Pairing a minibinder with the exposed strands of a beta helix

An exposed beta strand poses a double chemical problem. Its backbone needs hydrogen bond partners at the right distance and angle, while the side chains around it, some oily and some charged, need compatible neighbours. Here a 63-residue minibinder faces such a site on a right-handed beta helix domain-containing protein from Bacillota. All structures and outcomes below come from computation, and none from laboratory measurement.

Target sequence: MAVINVTPQMDITALIASNNVNEGDILLLEEGIYFQAVNVSKNYIRIIAKGPGVILYGKGTLSAAFTLSDVTGVAIEGIKIRHYSNNGILIESGSGNRIIDNKINNMISDGIAVVSSSGNLVWKK

Starting binder: MISVEATPNKIVVYLSDDLSVSIKSKFTKEQIEKVKEQAKDPKKEGLRVDFDKDGKGVTLELV

This is the structural model for those sequences.
């Protein structure tokens, strides 16, 4: 298990897919505004805000801040998500994903959408 | 306070002002009433969502 510090300039989707990130690793997001739509492509990745100033911002054009498709055991924690055109977080297929202590507003559609997946837990704190 | 908006085809659970979860499925009146009753419990802080393996049935449990 490694802790990988992430800055707003880093492409998180590419980082997760790279050989530098292994299952069980923690991506610790430094404070800042991330203009990204993140696709999580590995199981057991934990994506955690280092502090309260971690904001993912969709500019009204990006579809979702996080898409968890066919992954297991992913955690998204402590992140502010704003202005995505569809959802803040989409969970589809897979299992055991946890959404903890996030703040998600100003979406065109729903904050979190869960489709065709099991064992998902959304926790407000 | 947790609140619930429901139709036979969609349930939206507002865990807080800044956090909602939407689930699209076919819901019976009994399922809708169960979730709404669970939402009255002030100790509930989260939502477990389980679709069955064919993706047609879903279980919602406030926790």
């Amino acid at each position: 298990m490694a802790v990988i510090n992430v800055t707003p300039q880093m492409d998180i989707t590419a980082l997760i897919a790279s050989n530098n990130v292994n299952e069980g690793d923690i991506l610790l997001l430094e404070e800042g505004i991330y203009f990204q739509a993140v696709n999580v492509s590995k199981n057991y990745i934990r994506i955690i805000a280092k502090g309260p100033g971690v904001i993912l911002y969709g500019k009204g054009t990006l579809s979702a801040a996080f898409t968890l498709s066919d992954v297991t055991g992913v955690a998204i924690e402590g992140i502010k998500i704003r202005h995505y055109s569809n959802n803040g977080i989409l969970i589809e297929s897979g299992s055991g994903n946890r959404i903890i202590d996030n703040k998600i507003n100003n979406m065109i559609s729903d904050g979190i959408a869960v489709v065709s997946s099991s064992g998902n837990l959304v926790w407000k704190k | 306070m947790i609140s619930v908006e429901a139709t036979p085809n969609k349930i939206v659970v507002y865990l807080s002002d800044d956090l909602s979860v939407s689930i699209k499925s076919k819901f019976t009146k009994e399922q809708i009433e169960k979730v709404k009753e669970q939402a009255k419990d002030p100790k509930k802080e989260g939502l477990r969502v389980d679709f069955d393996k064919d993706g047609k049935g879903v279980t919602l449990e406030l926790v």

In the starting model, binder strand 3 pairs with the target at Ile112 and Val114, while strand 4 runs alongside target Asn120 to Lys124. Each step edits the baseline, meaning the best design so far, and is ranked against it. Edits always refer to the binder.

1. What do S22G and G46I do together? Ser22, in strand 3, hydrogen bonds to target Asp110 and the backbone of Ile112 and Val114, while Gly46, in strand 4, only grazes Val122 and Trp123. The design ranks about the same, so the baseline stays. Ile46 meets target Leu121 and Trp123, but Gly22 keeps only the Ile112 bond, and binder Glu45 and Val63 lose Trp123. Gains and losses may cancel.

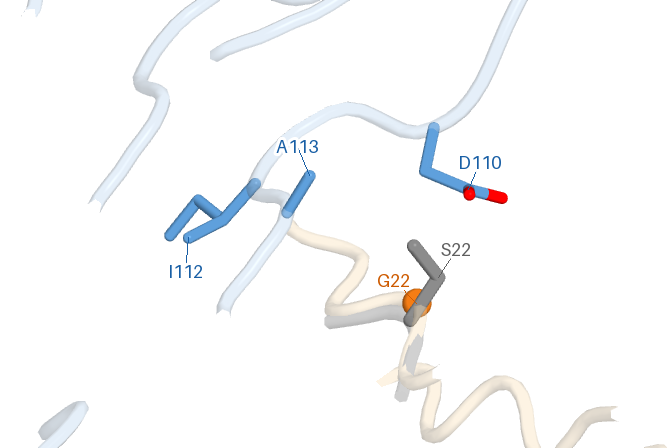
S22G near target Asp110, Ile112 and Ala113, with the old side chain gray, the new residue orange and the target blue. In every panel, a dashed line is a polar contact in that particular model; a bond that most other predictions lack is treated as absent in the text.

2. How does V49L fare in strand 4? Val49 rests against target Val114 and bonds through its backbone to Asn120. The variant ranks worse and is dropped. It cannot be placed reliably on the target, so any reason is tentative: leucine reaches farther than valine and favors strands less, and it may fit poorly here.

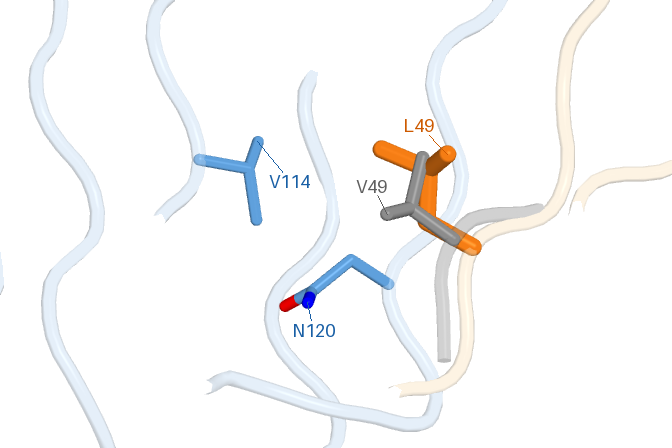
V49L beside target Val114 and Asn120.

3. Does R48Q change the ranking? Arg48, also in strand 4, scarcely reaches target Asn120 and Leu121. The result is essentially a tie, and arginine stays. Gln48 is just as remote, and binder Val49 loses one hydrogen bond to Asn120. The positive charge at position 48 seems to contribute little.

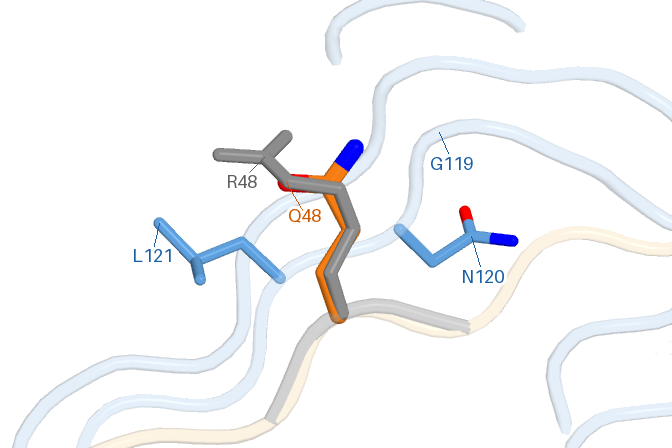
R48Q with target Gly119, Asn120 and Leu121.

4. What follows from L47W? Leu47 joins strand 4 to target Val122 through backbone hydrogen bonding. With tryptophan the design ranks worse, and the baseline holds. No dependable arrangement of the complex emerges, though the large ring may be hard to accommodate where the strands pair.

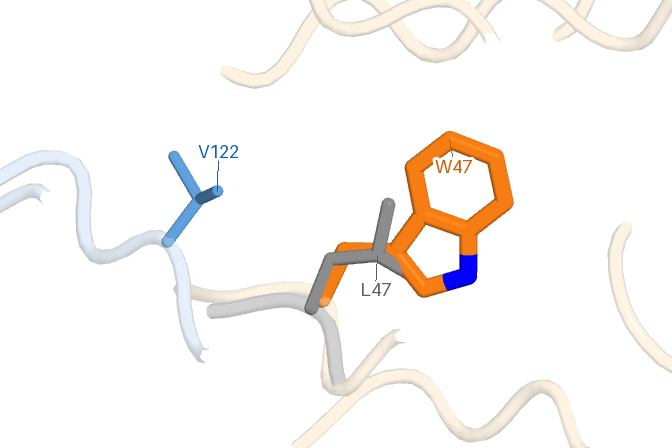
L47W next to target Val122.

5. What happens when S22G comes with R48L? Ser22 bonds to target Asp110, Ile112 and Val114, whereas Arg48 makes little contact. This pair ranks better and becomes the baseline. Gly22 gives up Asp110 but keeps backbone pairing with Ile112 and Val114, and Leu48 settles against target Gly119. The new nonpolar contact is a plausible benefit, but neither edit is tested alone, so the credit belongs to the pair.

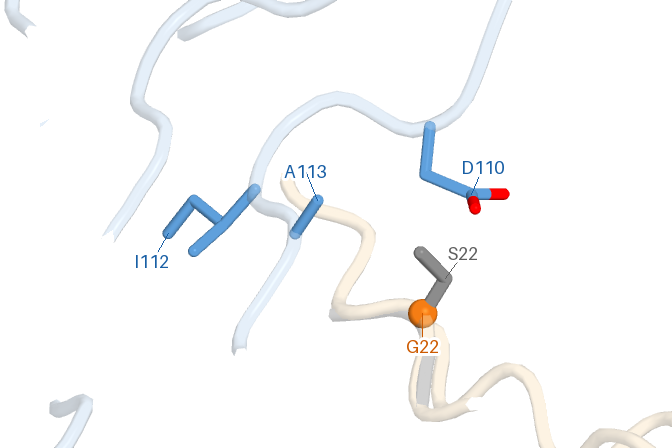
S22G among target Asp110, Ile112 and Ala113.

6. How does strand 3 respond to S20R? Ser20 hydrogen bonds to the backbone of target Gly111 and Ile112. Arginine ranks worse and is not kept. Yet Arg20 forms a salt bridge with target Asp110 and bonds to the backbone of Ser109, Gly111 and Ile112. These contacts do not explain the result, a reminder that added interactions need not improve a design.

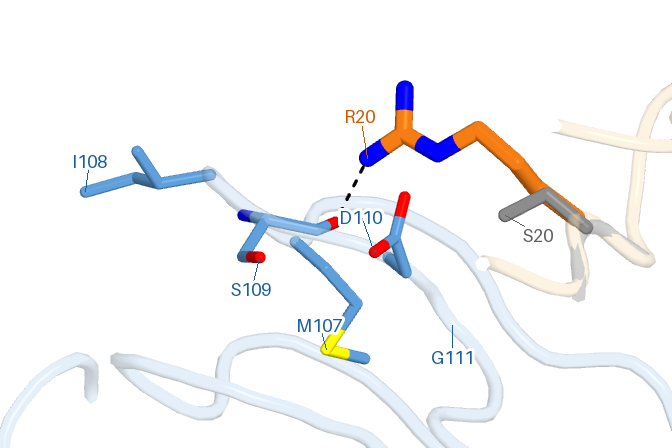
S20R alongside the target stretch from Met107 to Gly111.

7. What is the effect of L48N? Leu48 lies against target Gly119, in a loop. The design ranks far worse, so leucine remains. The model gives no trustworthy contacts. Polarity alone seems an incomplete explanation, since glutamine ties with arginine in step 3; asparagine's weak preference for strands may add to the cost of losing leucine.

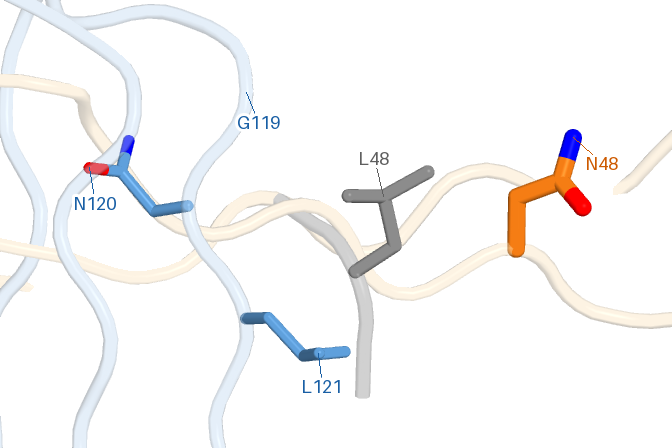
L48N laid onto the earlier design's pose, near target Gly119, Asn120 and Leu121.

8. Where does D50E leave the design? Asp50, in strand 4, touches target Ser118 and hydrogen bonds to the backbone of Gly119. The edit ranks worse and is set aside. The binder's placement becomes uncertain. Since the charge is unchanged, length is the likely issue: an extra methylene could carry the carboxylate past its partner.

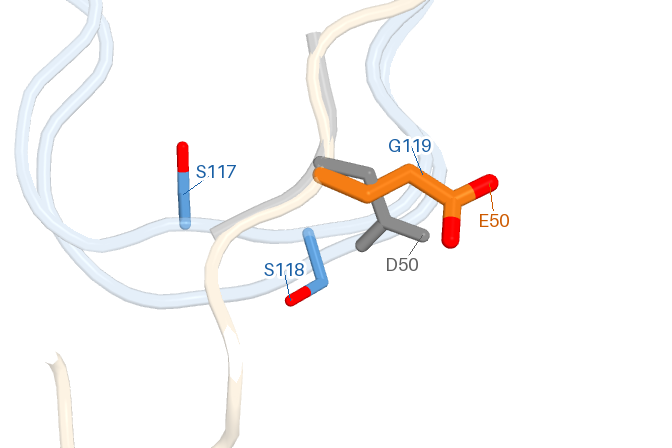
D50E by target Ser117, Ser118 and Gly119.

9. What comes of combining E45Q and V49N? In strand 4, Glu45 contacts target Trp123 and Lys124 and pairs with the latter's backbone, while Val49 meets Val114 and Asn120. The combination ranks far worse, and both edits are discarded. No reliable complex is predicted. Putting a polar group against target Val114 may be costly, but the two effects cannot be separated.

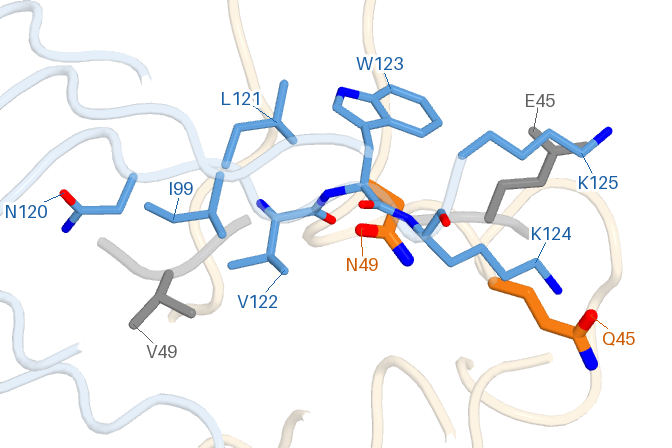
V49N and E45Q laid onto the earlier design's pose, with target Ile99 and Asn120 to Lys125.

10. How does S20G compare? Ser20 offers its hydroxyl to the backbone of target Gly111 and pairs with Ile112. Glycine ranks far worse, leaving serine in place. The new contacts are unknown, but losing the hydroxyl and loosening the strand could both matter. Together with step 6, this suggests that a small polar side chain suits the position.

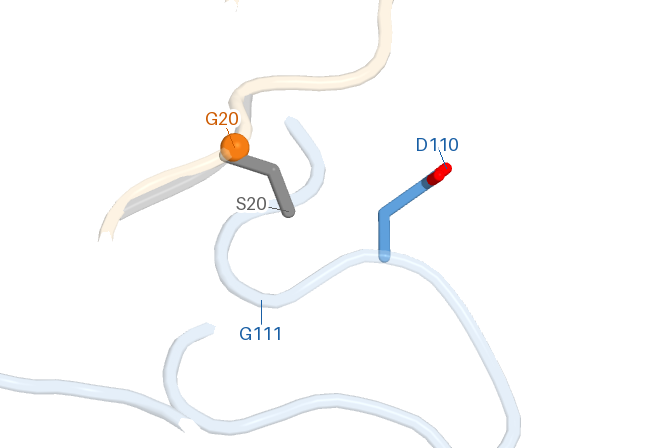
S20G close to target Asp110 and Gly111.

11. What about V49L together with V63I? Val49 sits against target Val114, and Val63, in strand 5, leans on Trp123. Far worse is how this pair ranks, and the baseline is unchanged. The prediction settles on no convincing placement. V49L is already unfavorable on the earlier baseline in step 2, so it probably contributes, while isoleucine's share is unknown.

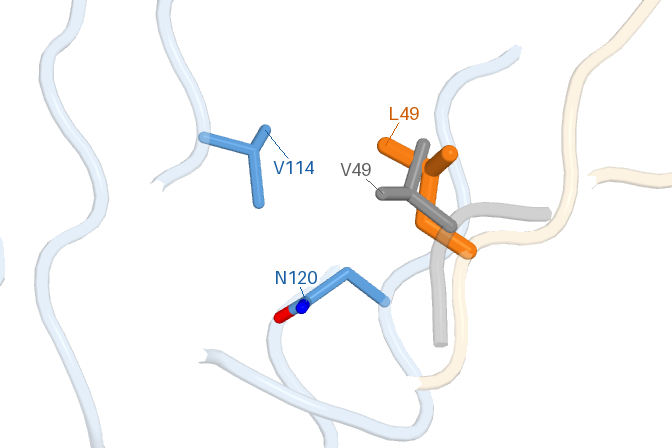
V49L with target Val114 and Asn120.

12. How do E45D and D50Q work out? Glu45 lies along target Trp123 and Lys124, and Asp50 engages Ser118 and Gly119. The variant ranks worse, so neither edit is carried forward. Asp45 adds a salt bridge to target Lys124, but Gln50 lacks the Gly119 hydrogen bond, and binder Val49 trades one bond to Asn120 for one to Gly119. Disturbed bonding along this loop may outweigh the salt bridge, which would agree with step 8, though neither edit is isolated.

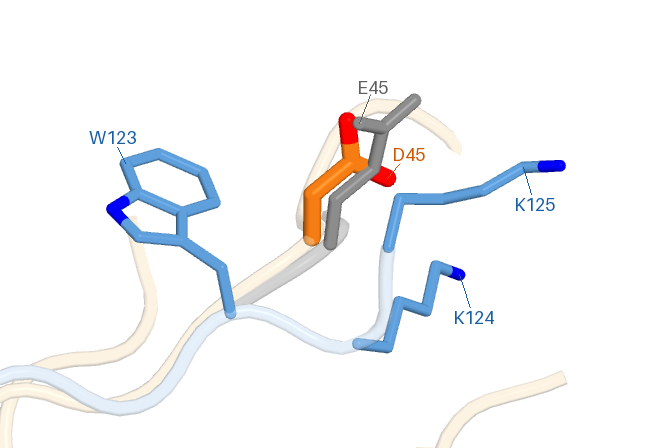
E45D near target Trp123, Lys124 and Lys125.

13. What does V63L do at the end of the chain? Val63 contacts target Trp123. Leucine ranks better and joins Gly22 and Leu48 in the baseline. Leu63 still meets Trp123, and binder Leu48 now also reaches target Leu121. The longer side chain probably helps these nonpolar groups fit together as one patch.

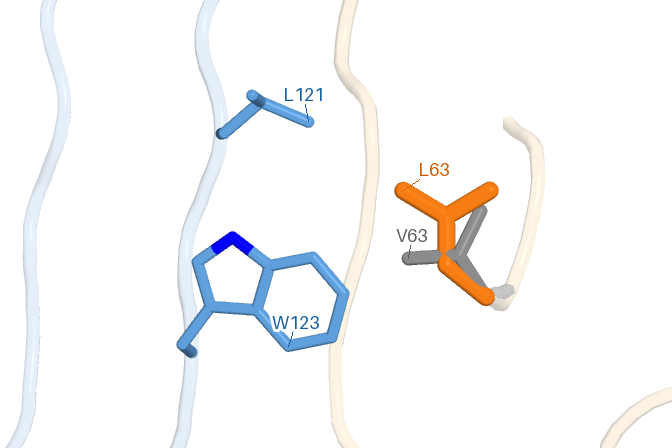
V63L beside target Leu121 and Trp123.

14. And what of L63A at the same position? Leu63 rests on target Trp123. The design ranks worse, and leucine is retained. Ala63 still touches the tryptophan, while binder Phe51 loses its packing against target Ser117. A methyl group presumably covers too little of the ring, consistent with leucine also outranking valine.

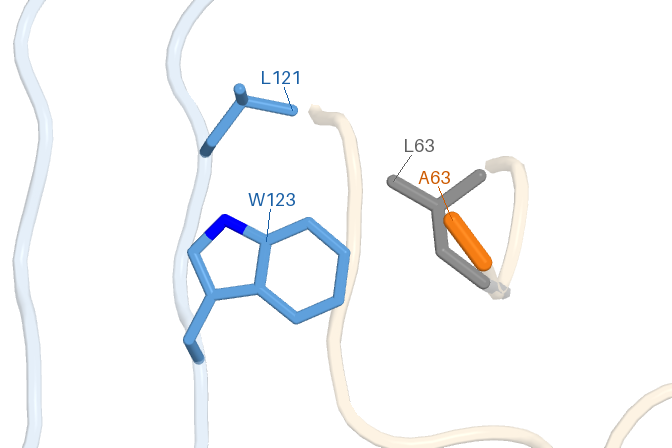
L63A with target Leu121 and Trp123.

15. How does F51E affect the design? Phe51, in strand 4, spreads across target Val114, Val115, Ser116 and Ser117, and pairs with the backbone of Ser117. The edit ranks far worse and is rejected. Glu51 keeps that pairing and both touches and hydrogen bonds to Ser116, but it loses the valines. A charged group is probably a poor substitute for a broad ring on this partly oily surface.

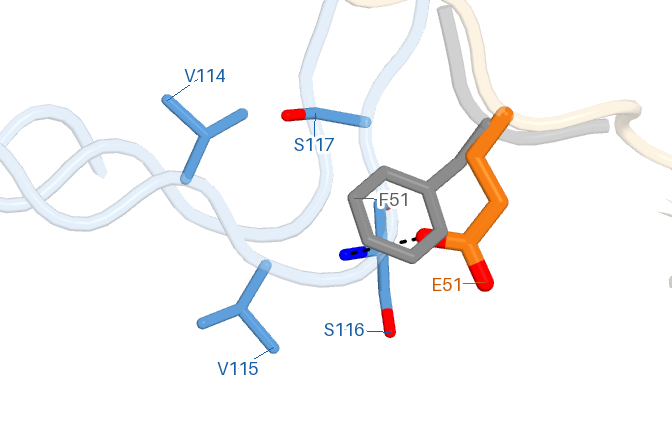
F51E by target Val114, Val115, Ser116 and Ser117.

16. What results from L47I? Leu47 pairs with the backbone of target Val122. Its isomer ranks worse, so the baseline stands. Ile47 preserves the pairing and even adds side-chain contact with Val122, so the contacts offer no explanation. With tryptophan also unfavorable, leucine's particular shape may matter.

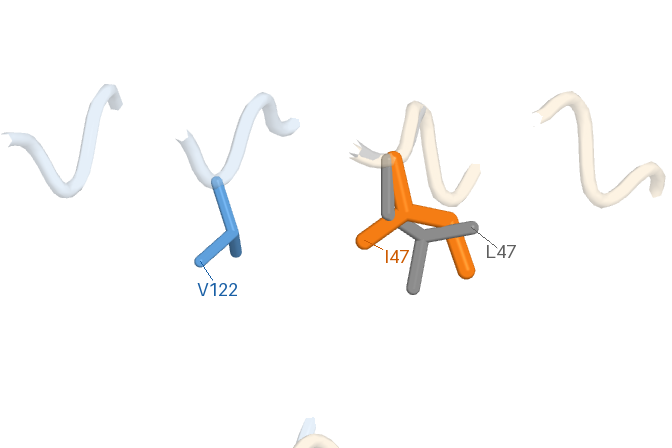
L47I alongside target Val122.

17. How does D18I play out in a binder loop? Asp18 touches target Lys103 and makes a backbone hydrogen bond with Ile104. Isoleucine ranks worse, and aspartate stays. Ile18 makes the same contacts, which leaves the cause open. One possibility is the loss of general electrostatic attraction to the lysine.

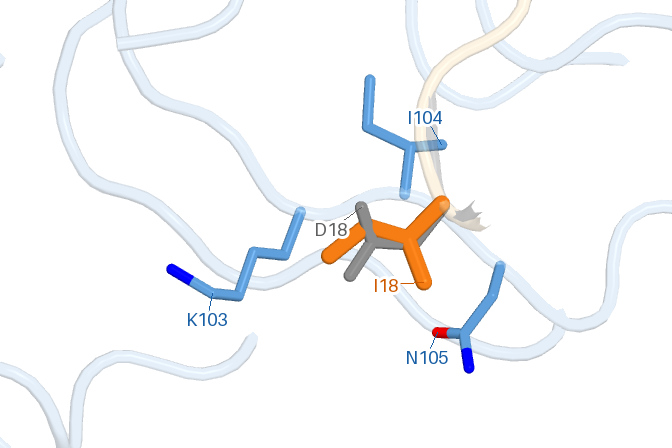
D18I near target Lys103, Ile104 and Asn105.

18. What does G22F bring to strand 3? Gly22 pairs with the backbone of target Ile112 and Val114. The design ranks far worse, so glycine is kept. Phe22 maintains the pairing and presses against target Asp110 and Ala113, but binder Lys10 loses its salt bridge to Asp110. The ring likely crowds the carboxylate and deprives it of a charged partner.

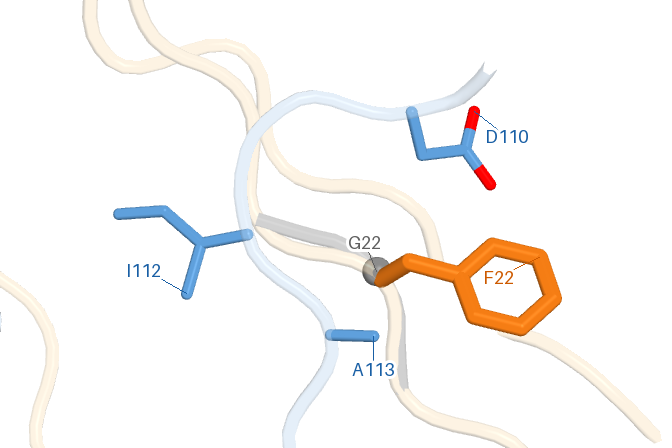
G22F with target Asp110, Ile112 and Ala113.

19. Where does V12K rank? Val12, in strand 2, only brushes target Asp110. The variant ranks far better and becomes the baseline. Lys12 lies against Asp110 and forms a salt bridge with it, while binder Lys10 keeps its own. Lysine's length and positive charge appear to suit an acid that valine can hardly reach.

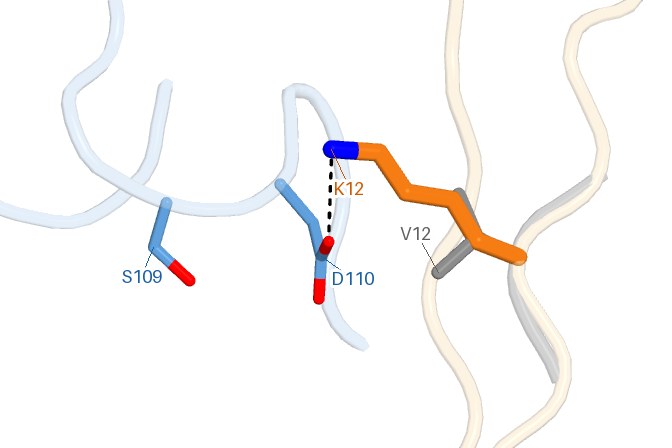
V12K beside target Ser109 and Asp110.

The best design overall comes from step 19 and carries V12K, S22G, R48L and V63L. It ranks far better than the start, and its interface is predicted with confidence.

Final binder: MISVEATPNKIKVYLSDDLSVGIKSKFTKEQIEKVKEQAKDPKKEGLLVDFDKDGKGVTLELL

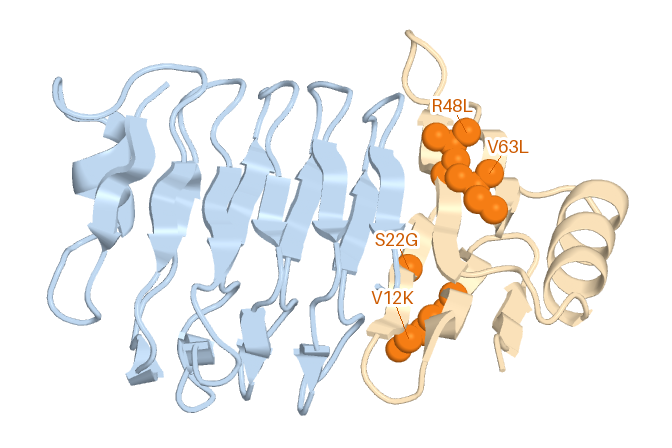
The whole final complex, with the target pale blue, the binder pale orange and the side chains that differ from the start as orange spheres.

Against this target, the predictions favor a binder built on backbone pairing. Binder positions 20 and 22 pair with target Ile112 and Val114, and positions 45, 47, 49 and 51 pair with target Lys124, Val122, Asn120 and Ser117. Nonpolar side chains fill in around these bonds. Binder Leu15, Leu19 and Val21, never edited here, cover target Ile104, Ile112 and Val122 between them. Valine at 49 and phenylalanine at 51 suit the surface around target Val114, leucine is preferred at 47, and leucines at 48 and 63 meet target Leu121 and Trp123.

Among polar groups, the predictions favor lysines at binder positions 10 and 12 facing target Asp110, a small serine at 20 for the Gly111 backbone, and aspartates at 18 and 50, beside Lys103 and Gly119 respectively. They disfavor bulky rings at 22 or 47, arginine or glycine at 20, asparagine at 48, a longer side chain at 49 or 50, an acid at 51 and a very short side chain at 63. An added contact seems to help most when the existing pairing and salt bridge stay intact.